# A nanobody against an ATP-grasp protein, one side chain at a time

A glutamate on a helix of the target sat amid a cluster of nanobody side chains, some charged, some aromatic and some simply greasy. The target was a bacterial ATP-grasp domain-containing protein, possibly just one domain of it.

Target sequence: MPTLILTPRFTEDAQALWRAANRLGWDVERLRSWQVLDELRSIADPVLYLEGLFGQTLAAEFGLRLLEPPLDWLPNLPREFRKRWGSLSTLEACRELVEPAFIKPPNDKSFPARVYTGAELPLEYDNDTPVLVAEVVAWEKEFRCFVLDRQIRAISVYLRNGELQRDRDFAAADAELAEVESFVDLVLADTRIELPRTAVLDVGVICDRGWAVVEQNAAWGAGLYGCDPVRVLEVLKYAAVQI

Starting nanobody: QVQLQESGGGLVQAGGSLRLSCAASGRTISKYTMGWYRQAPGKEREFVATISSDGSTYYADSVKGRFTISRDNAKNTVYLQMNSLKPEDTAVYYCAATLIPLTEDPAGVLALIAYWGQGTQVTVSS

Computed backbone of the complex, before any changes:
């Protein structure tokens, strides 16, 4: 029987997963600190929902390694699914930029993902710190898709014209969700695209360019938005592998 | 800072050849992606060729087979050999440098260029 492992922080997403785990008859353990107690290490079937900075360290206490995308996943995506230029670079290279570009840490939240010029980039990180740099584009809408074994398990809109859709309960029409599913199925069918067993694919519509991939995120640390928490738990079951 | 100075431009008859040079100063170019772009009167600056730090090259379709980009890191210099020149090659040619890899789509990535030269005029007469 699975046991959902949560961090000490109370979040809306963690609470939604807690309620869903109870409906599935799972046990739930919320950590009281960022250290794992001996009695928790004996849990036979841990399912981890963790936070990025210390996630791998905590997973190792359970004998697990969390699945993550490669740093260069997005720039290596075929152009027809990305529809904008992008590159894996370093802070040093990007500090030389005079024109604005979209810049983010590849797999973490060490600094905000947004449009920067070179002069605006944070100074507190090493010059060889990896960053993704991409073309500035305007997104009409963005959707989060939880994926297991290259199949969509849950979908939610999260942004429309830069506005988070929480006040609209992440509502989307069935026809729109079918468009998302159709595009993501093309991505998932393409054998050039490597994916871990579990992934979160964010996809959206670029103004005047059509559907494109926004990014990949690791499932074990991704927000749910309006995704069904029961379906998310079925993905999270496979978001880590034994060391 | 990197400074780039182009040379080798001039007037040439159609079918002729020119070799452009781009001398870099301020830093060595060994880690830079280097490129050539051109701008004809009344037109936007367009991609011609790039050469990555590992020596990989990429060319615009309009110049493939006629132009060759090369680099000499010991001389801190990049070259563009232009053969079989046509009147439509008439433009100001700019040397470009960036530490950011451009191999996927150099034509679409002017925003990633960190340094530009002043340009050298190439005029191809019919």
């Amino acid at each position: 029987m699975p046991t959902l492992i949560l961090t000490p922080r109370f979040t809306e997403d963690a609470q939604a997963l807690w309620r869903a785990a109870n409906r599935l008859g799972w046990d739930v353990e919320r950590l009281r600190s960022w250290q794992v107690l001996d009695e928790l290490r004996s849990i036979a079937d841990p399912v981890l929902y963790l936070e990025g900075l210390f996630g791998q360290t905590l997973a190792a206490e359970f004998g697990l390694r969390l699945l993550e995308p490669p740093l260069d996943w997005l720039p290596n995506l075929p152009r027809e699914f990305r529809k904008r230029w992008g590159s894996l670079s370093t802070l040093e290279a990007c500090r030389e930029l005079v024109e604005p570009a979209f810049i983010k840490p590849p797999n973490d939240k060490s600094f905000p993902a947004r449009v920067y010029t070179g002069a605006e980039l944070p100074l507190e990180y090493d010059n060889d710190t990896p960053v993704l740099v991409a073309e500035v584009v305007a997104w009409e809408k963005e959707f989060r898709c939880f994926v297991l074994d290259r199949q969509i398990r849950a979908i939610s809109v999260y942004l429309r014209n830069g506005e988070l859709q929480r006040d609209r309960d992440f509502a989307a029409a069935d026809a729109e969700l079918a468009e998302v599913e159709s595009f993501v199925d093309l991505v998932l069918a393409d054998t050039r695209i490597e994916l871990p067993r579990t992934a979160v694919l964010d996809v959206g519509v670029i103004c005047d360019r059509g559907w494109a991939v926004v990014e990949q995120n690791a499932a074990w640390g991704a927000g749910l938005y309006g995704c069904d928490p029961v379906r998310v738990l079925e993905v999270l079951k496979y978001a880590a592998v034994q060391i | 800072q990197v400074q780039l100075q182009e040379s080798g431009g001039g007037l040439v008859q159609a079918g002729g050849s020119l070799r452009l040079s781009c001398a870099a100063s301020g830093r060595t170019i060994s880690k830079y992606t280097m490129g050539w772009y051109r701008q004809a009167p009344g037109k936007e600056r367009e991609f011609v060729a790039t050469i990555s730090s590992d020596g990989s090259t990429y060319y615009a379709d309009s110049v493939k087979g006629r132009f060759t980009i090369s680099r000499d890191n010991a001389k801190n210099t990049v070259y563009l050999q232009m053969n079989s020149l046509k009147p439509e090659d008439t433009a100001v040619y700019y040397c470009a440098a960036t530490l950011i890899p451009l191999t996927e789509d150099p034509a679409g990535v002017l925003a990633l260029i960190a340094y530009w030269g002043q340009g050298t005029q190439v005029t191809v007469s019919s």

All structures and shifts in binding described here were computed, and none was checked by experiment. Residues are numbered sequentially along each chain, without an antibody numbering scheme.

That glutamate, Glu96, met the nanobody's CDR1 and CDR3 loops, and CDR3 also reached the target's Trp85, Arg79 and Arg82. Each trial made one change to the parent sequence, meaning the best design up to that point, and was compared with it.

## Where CDR3 met the helix and Trp85

The first trial was Leu99→Tyr, at a CDR3 leucine resting against the target's Ala93 and Glu96. It was predicted to diminish binding, so leucine stayed. The variant could not be placed reliably on the target, but a rigid aromatic ring may have fitted the helix less well than leucine did.

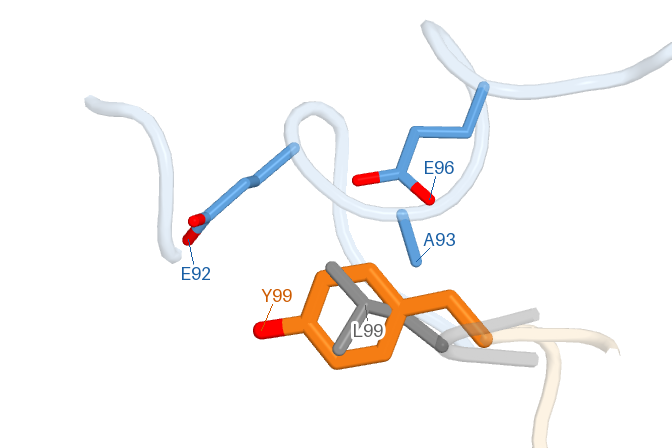
Leu99→Tyr beside target Glu92, Ala93 and Glu96, with the old side chain in gray, the new one in orange and target residues in blue. Only one of the repeated predictions is pictured each time, with dashes for its possible hydrogen bonds; the description keeps to bonds found in a majority of the models.

Ala111→His changed a small CDR3 residue that touched the target's Glu99. Predicted binding diminished, and the change was dropped. No dependable model of the complex emerged; perhaps the polar ring was too large for the space.

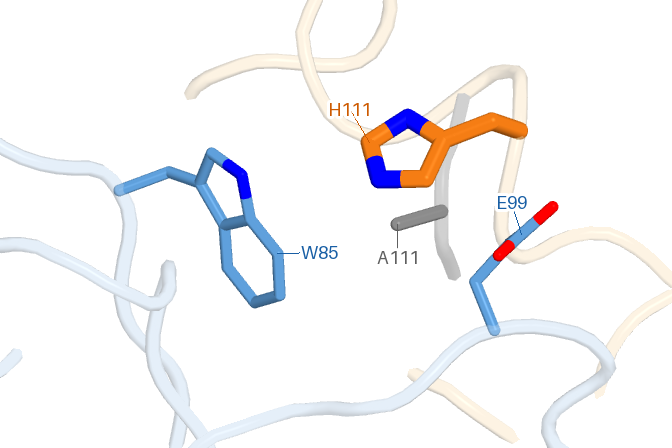
Ala111→His with target Trp85 and Glu99.

Gly108→Phe added a ring where the CDR3 backbone had hydrogen-bonded to the target's Trp85. Binding was predicted to stay about the same, and glycine was retained. The phenylalanine lay against Arg79 and Trp85, but the hydrogen bond disappeared and the nanobody's Asp105 no longer packed against Arg79. The gains and losses plausibly cancelled.

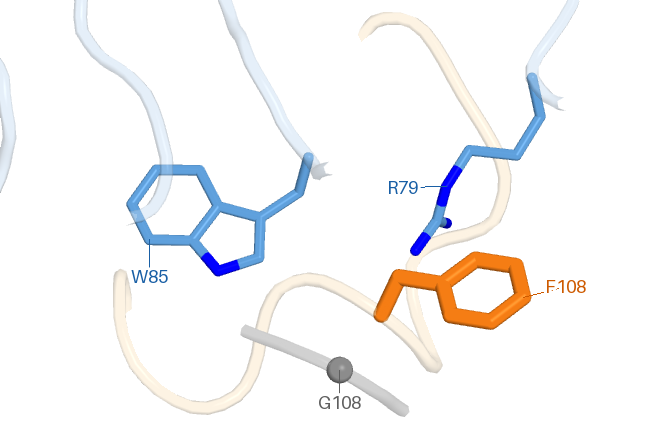
Gly108→Phe with target Arg79 and Trp85.

## Around Glu96 and the neighboring hydrophobic surface

Ala114→Ser gave a hydroxyl to a CDR3 residue that leaned on the target's Glu96. This was predicted to boost binding, and it entered the parent sequence. Serine kept the contact and added a hydrogen bond to the backbone of Glu96, probably gaining a polar anchor for very little extra bulk.

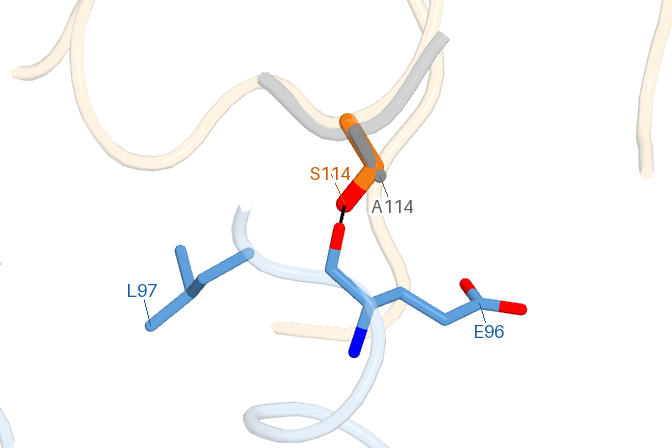
Ala114→Ser with target Glu96 and Leu97.

In CDR1, Tyr32→Phe took the hydroxyl from a tyrosine that both touched and hydrogen-bonded to the target's Glu96. The prediction was diminished binding, so tyrosine remained. The variant's position was uncertain, but since only the hydroxyl differed, the missing hydrogen bond was the likely cause.

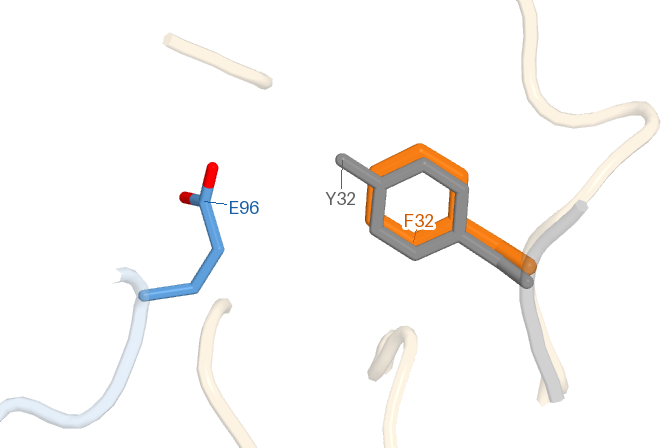
Tyr32→Phe with target Glu96.

Ile100→Tyr altered a CDR3 residue nestled among the target's Ser89, Ala93, Cys94 and Leu97. It was predicted to diminish binding sharply and was set aside. There was no trustworthy structure to inspect, though this compact, largely nonpolar patch probably lacked room for a long ring with a polar tip.

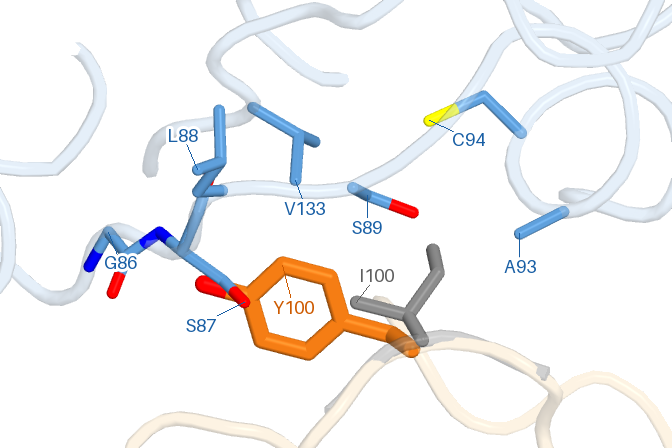
Ile100→Tyr overlaid on the earlier design's pose, with target residues including Ser89, Ala93 and Cys94.

Ser114→Ile replaced the serine that bonded to the backbone of the target's Glu96. Computed binding diminished greatly, and serine kept its place. The complex could not be modelled with confidence. Isoleucine has no hydroxyl, but neither did the original alanine, so its branched bulk may have added to the cost.

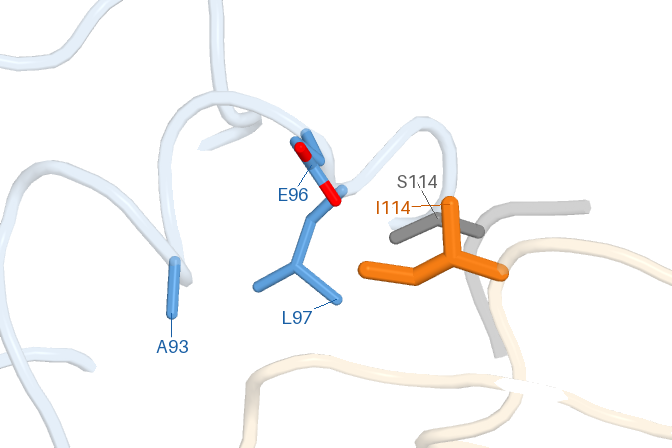
Ser114→Ile with target Ala93, Glu96 and Leu97.

## Trp85 and the nearby arginines

Leu112→Tyr exchanged a CDR3 leucine lying against the target's Trp85 for an aromatic residue. The change was predicted to diminish binding severely and was discarded. No clear binding arrangement emerged. Aromatic rings can stack on tryptophan, but this spot seemed to need leucine's smaller, wholly nonpolar shape.

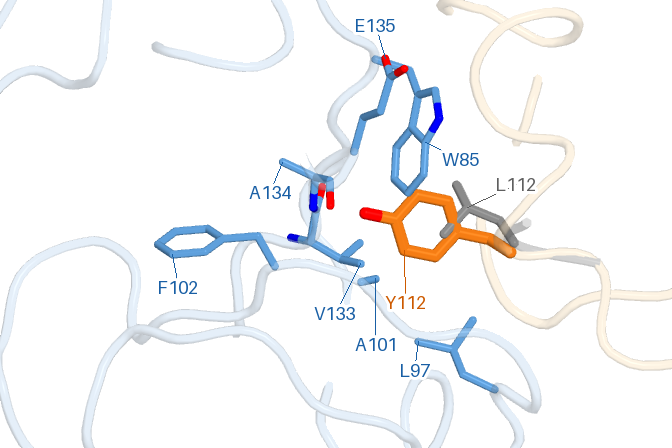
Leu112→Tyr overlaid on the earlier design's pose, with target residues including Trp85, Leu97 and Val133.

Asp105→Glu lengthened by one carbon a CDR3 side chain that formed a salt bridge with the target's Arg79. A boost in binding was predicted, and glutamate joined the parent sequence. It paired with both Arg79 and Arg82 while packing against Arg79 and Trp85. Elsewhere, the nanobody's Ile100 lost touch with target Cys94, and its Pro101 gave up a backbone hydrogen bond to Ser87 and a contact with Ser89. The acid's longer reach apparently outweighed those losses.

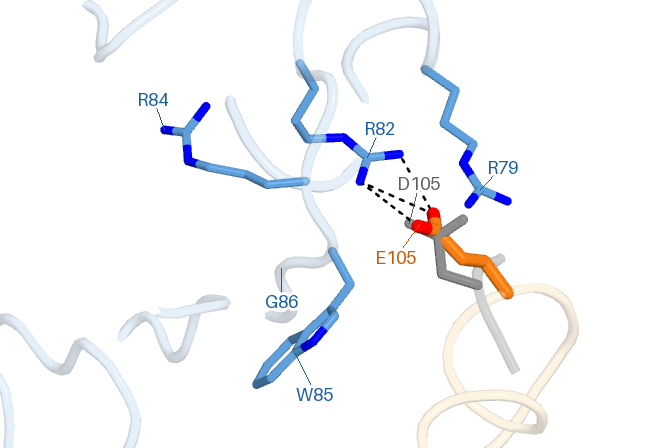
Asp105→Glu with target residues including Arg79, Arg82 and Trp85.

Ala111→Val enlarged the alanine that touched the target's Glu99. It was predicted to boost binding and was carried forward. Valine reached Trp85 as well as Glu99, and the neighboring nanobody residue Leu112 gained contact with target Val133. Together with the histidine result, this suggested a gap suited to a modest nonpolar group rather than a polar ring.

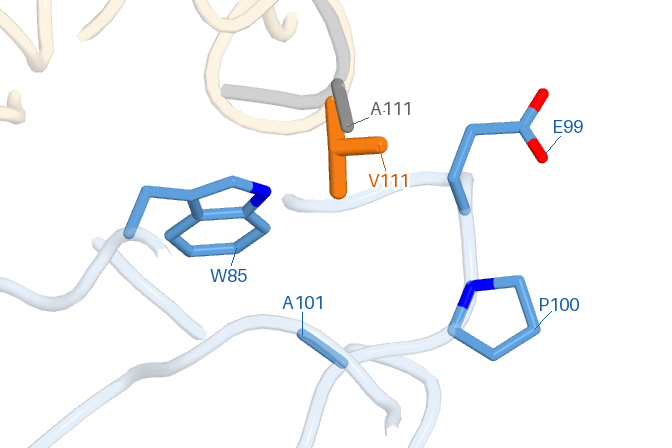
Ala111→Val with target Trp85, Glu99, Pro100 and Ala101.

## The salt bridges

Arg27→Tyr removed the CDR1 charge that paired with the target's Glu96. Predicted binding diminished steeply, so arginine stayed. The variant had no reliable placement, and the likeliest explanation was that a neutral tyrosine could not replace the salt bridge.

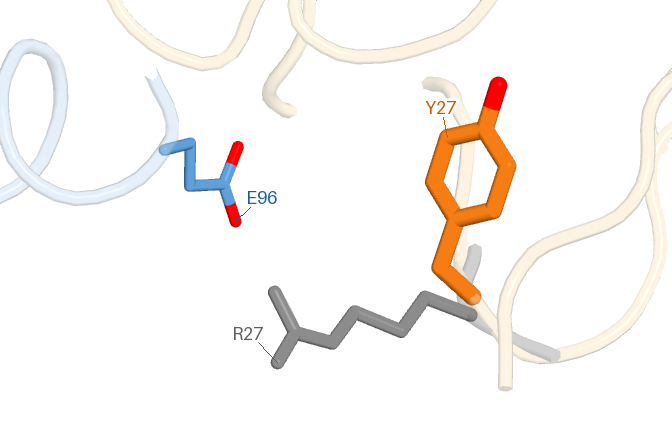
Arg27→Tyr overlaid on the earlier design's pose, with target Glu96.

Glu105→Asp shortened the acid that engaged the target's Arg79, Arg82 and Trp85, this time with Val111 present. It was predicted to diminish binding greatly, and glutamate was kept. Aspartate only grazed Arg79, and the nanobody's Leu112 lost its contact with Val133. Nanobody residues Ile100, Pro101 and Gly108 regained earlier interactions, seemingly without making up the difference. Both directions of the swap thus suggested that the charge needed enough length to reach the two arginines.

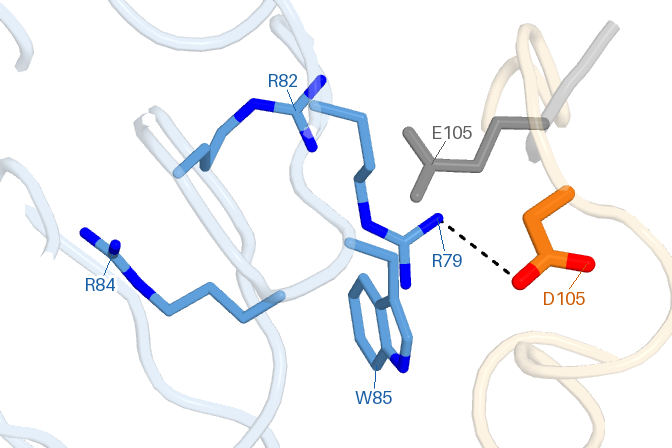
Glu105→Asp with target Arg79, Arg82, Arg84 and Trp85.

## CDR2 and the latter part of CDR3

Ser56→Ile changed a CDR2 residue that had no consistent contact with the target. Predicted binding was essentially unchanged, and the parent sequence stood. Isoleucine found no lasting partner either, presumably because the position lay too far from the interface.

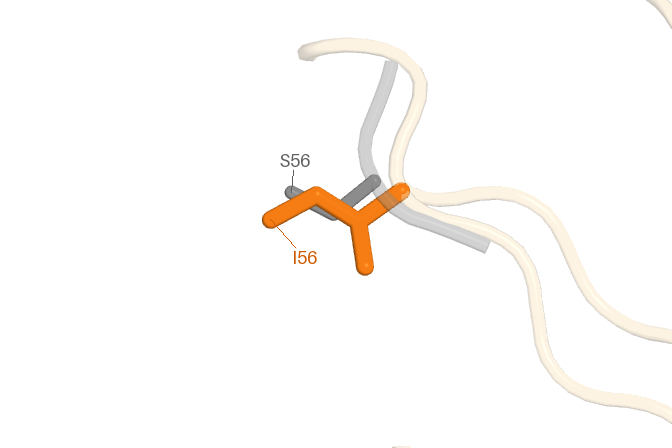
Ser56→Ile, with no target residue near enough to be drawn.

Tyr115→Asn, at the end of CDR3, replaced a tyrosine that pressed against the target's Glu96 and hydrogen-bonded to it. Binding was predicted to diminish substantially, so tyrosine was retained. Asparagine made no stable contact, and the hydrogen bond from the nanobody's Ser114 shifted from the backbone of Glu96 to its side chain. Although asparagine can donate hydrogen bonds, it was probably too short to do so here.

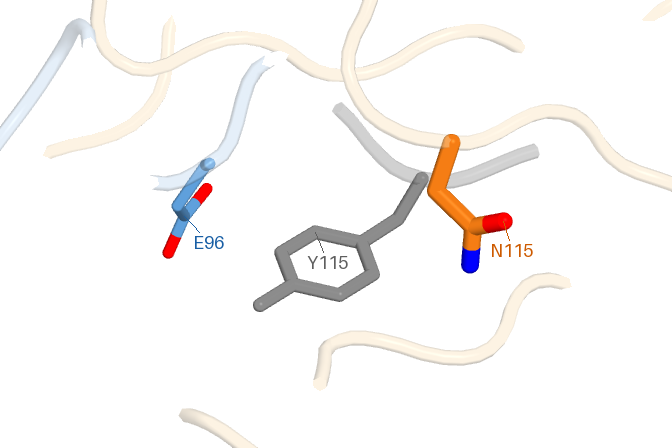
Tyr115→Asn with target Glu96.

Ser114→Lys put a positive charge in place of the serine bonded to the backbone of the target's Glu96. This was predicted to diminish binding heavily and was not kept. No convincing complex was obtained. As with isoleucine, size may have been the obstacle, one that an opposite charge nearby could not overcome.

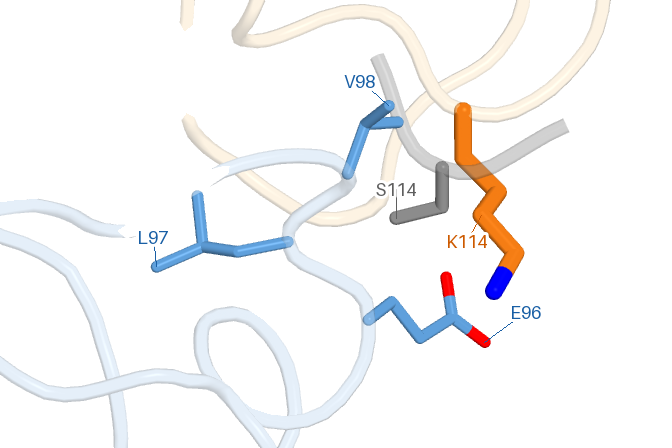
Ser114→Lys with target Glu96, Leu97 and Val98.

Pro106→Thr changed a CDR3 proline with no persistent target contact. It was predicted to boost binding and became part of the parent sequence. Threonine only brushed the target's Trp85 and Gly86, so the contacts did not explain the gain. Removing proline's backbone constraint may have let the loop settle more comfortably.

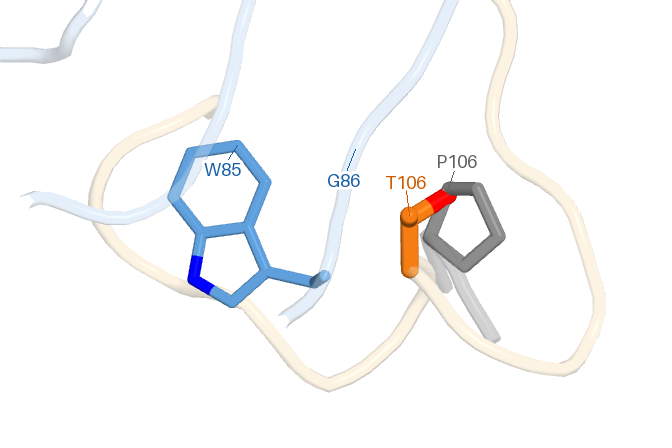
Pro106→Thr with target Trp85 and Gly86.

## The interface as a whole

The best design combined Asp105→Glu, Pro106→Thr, Ala111→Val and Ala114→Ser, all in CDR3. Together they were predicted to boost binding greatly over the start, with a confidently modelled interface.

Final nanobody: QVQLQESGGGLVQAGGSLRLSCAASGRTISKYTMGWYRQAPGKEREFVATISSDGSTYYADSVKGRFTISRDNAKNTVYLQMNSLKPEDTAVYYCAATLIPLTEETAGVLVLISYWGQGTQVTVSS

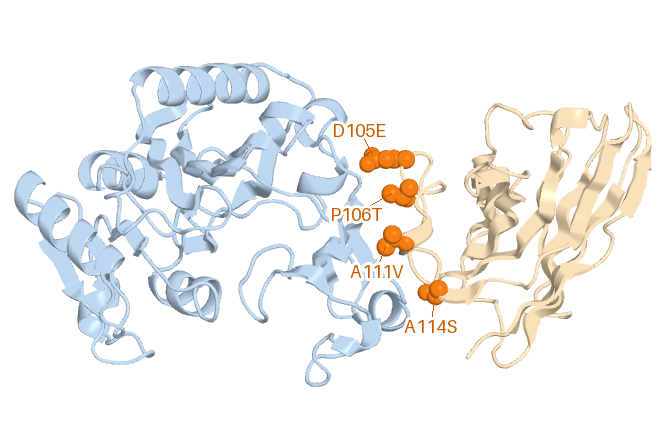
The final complex, with the target in pale blue, the nanobody in pale orange and the side chains that differ from the start as orange spheres.

The predictions favored a binder that surrounded the target's Glu96, with arginine at position 27 for a salt bridge, tyrosines at 32 and 115 for hydrogen bonds and packing, and a small serine at 114 to reach the backbone. They also favored aliphatic side chains on the nonpolar surfaces: the binder's Leu99 and Ile100 around target Ala93, and its Val111 and Leu112 against target Trp85, alongside the untested Val109. The target's Arg79 and Arg82 were better served by glutamate than aspartate at binder position 105, with threonine preferred to proline next door.

The changes to avoid, by these predictions, were larger rings at binder positions 99, 100, 111 and 112, bulky side chains at 114, a shorter acid at 105, and the loss of any polar partner of the target's Glu96.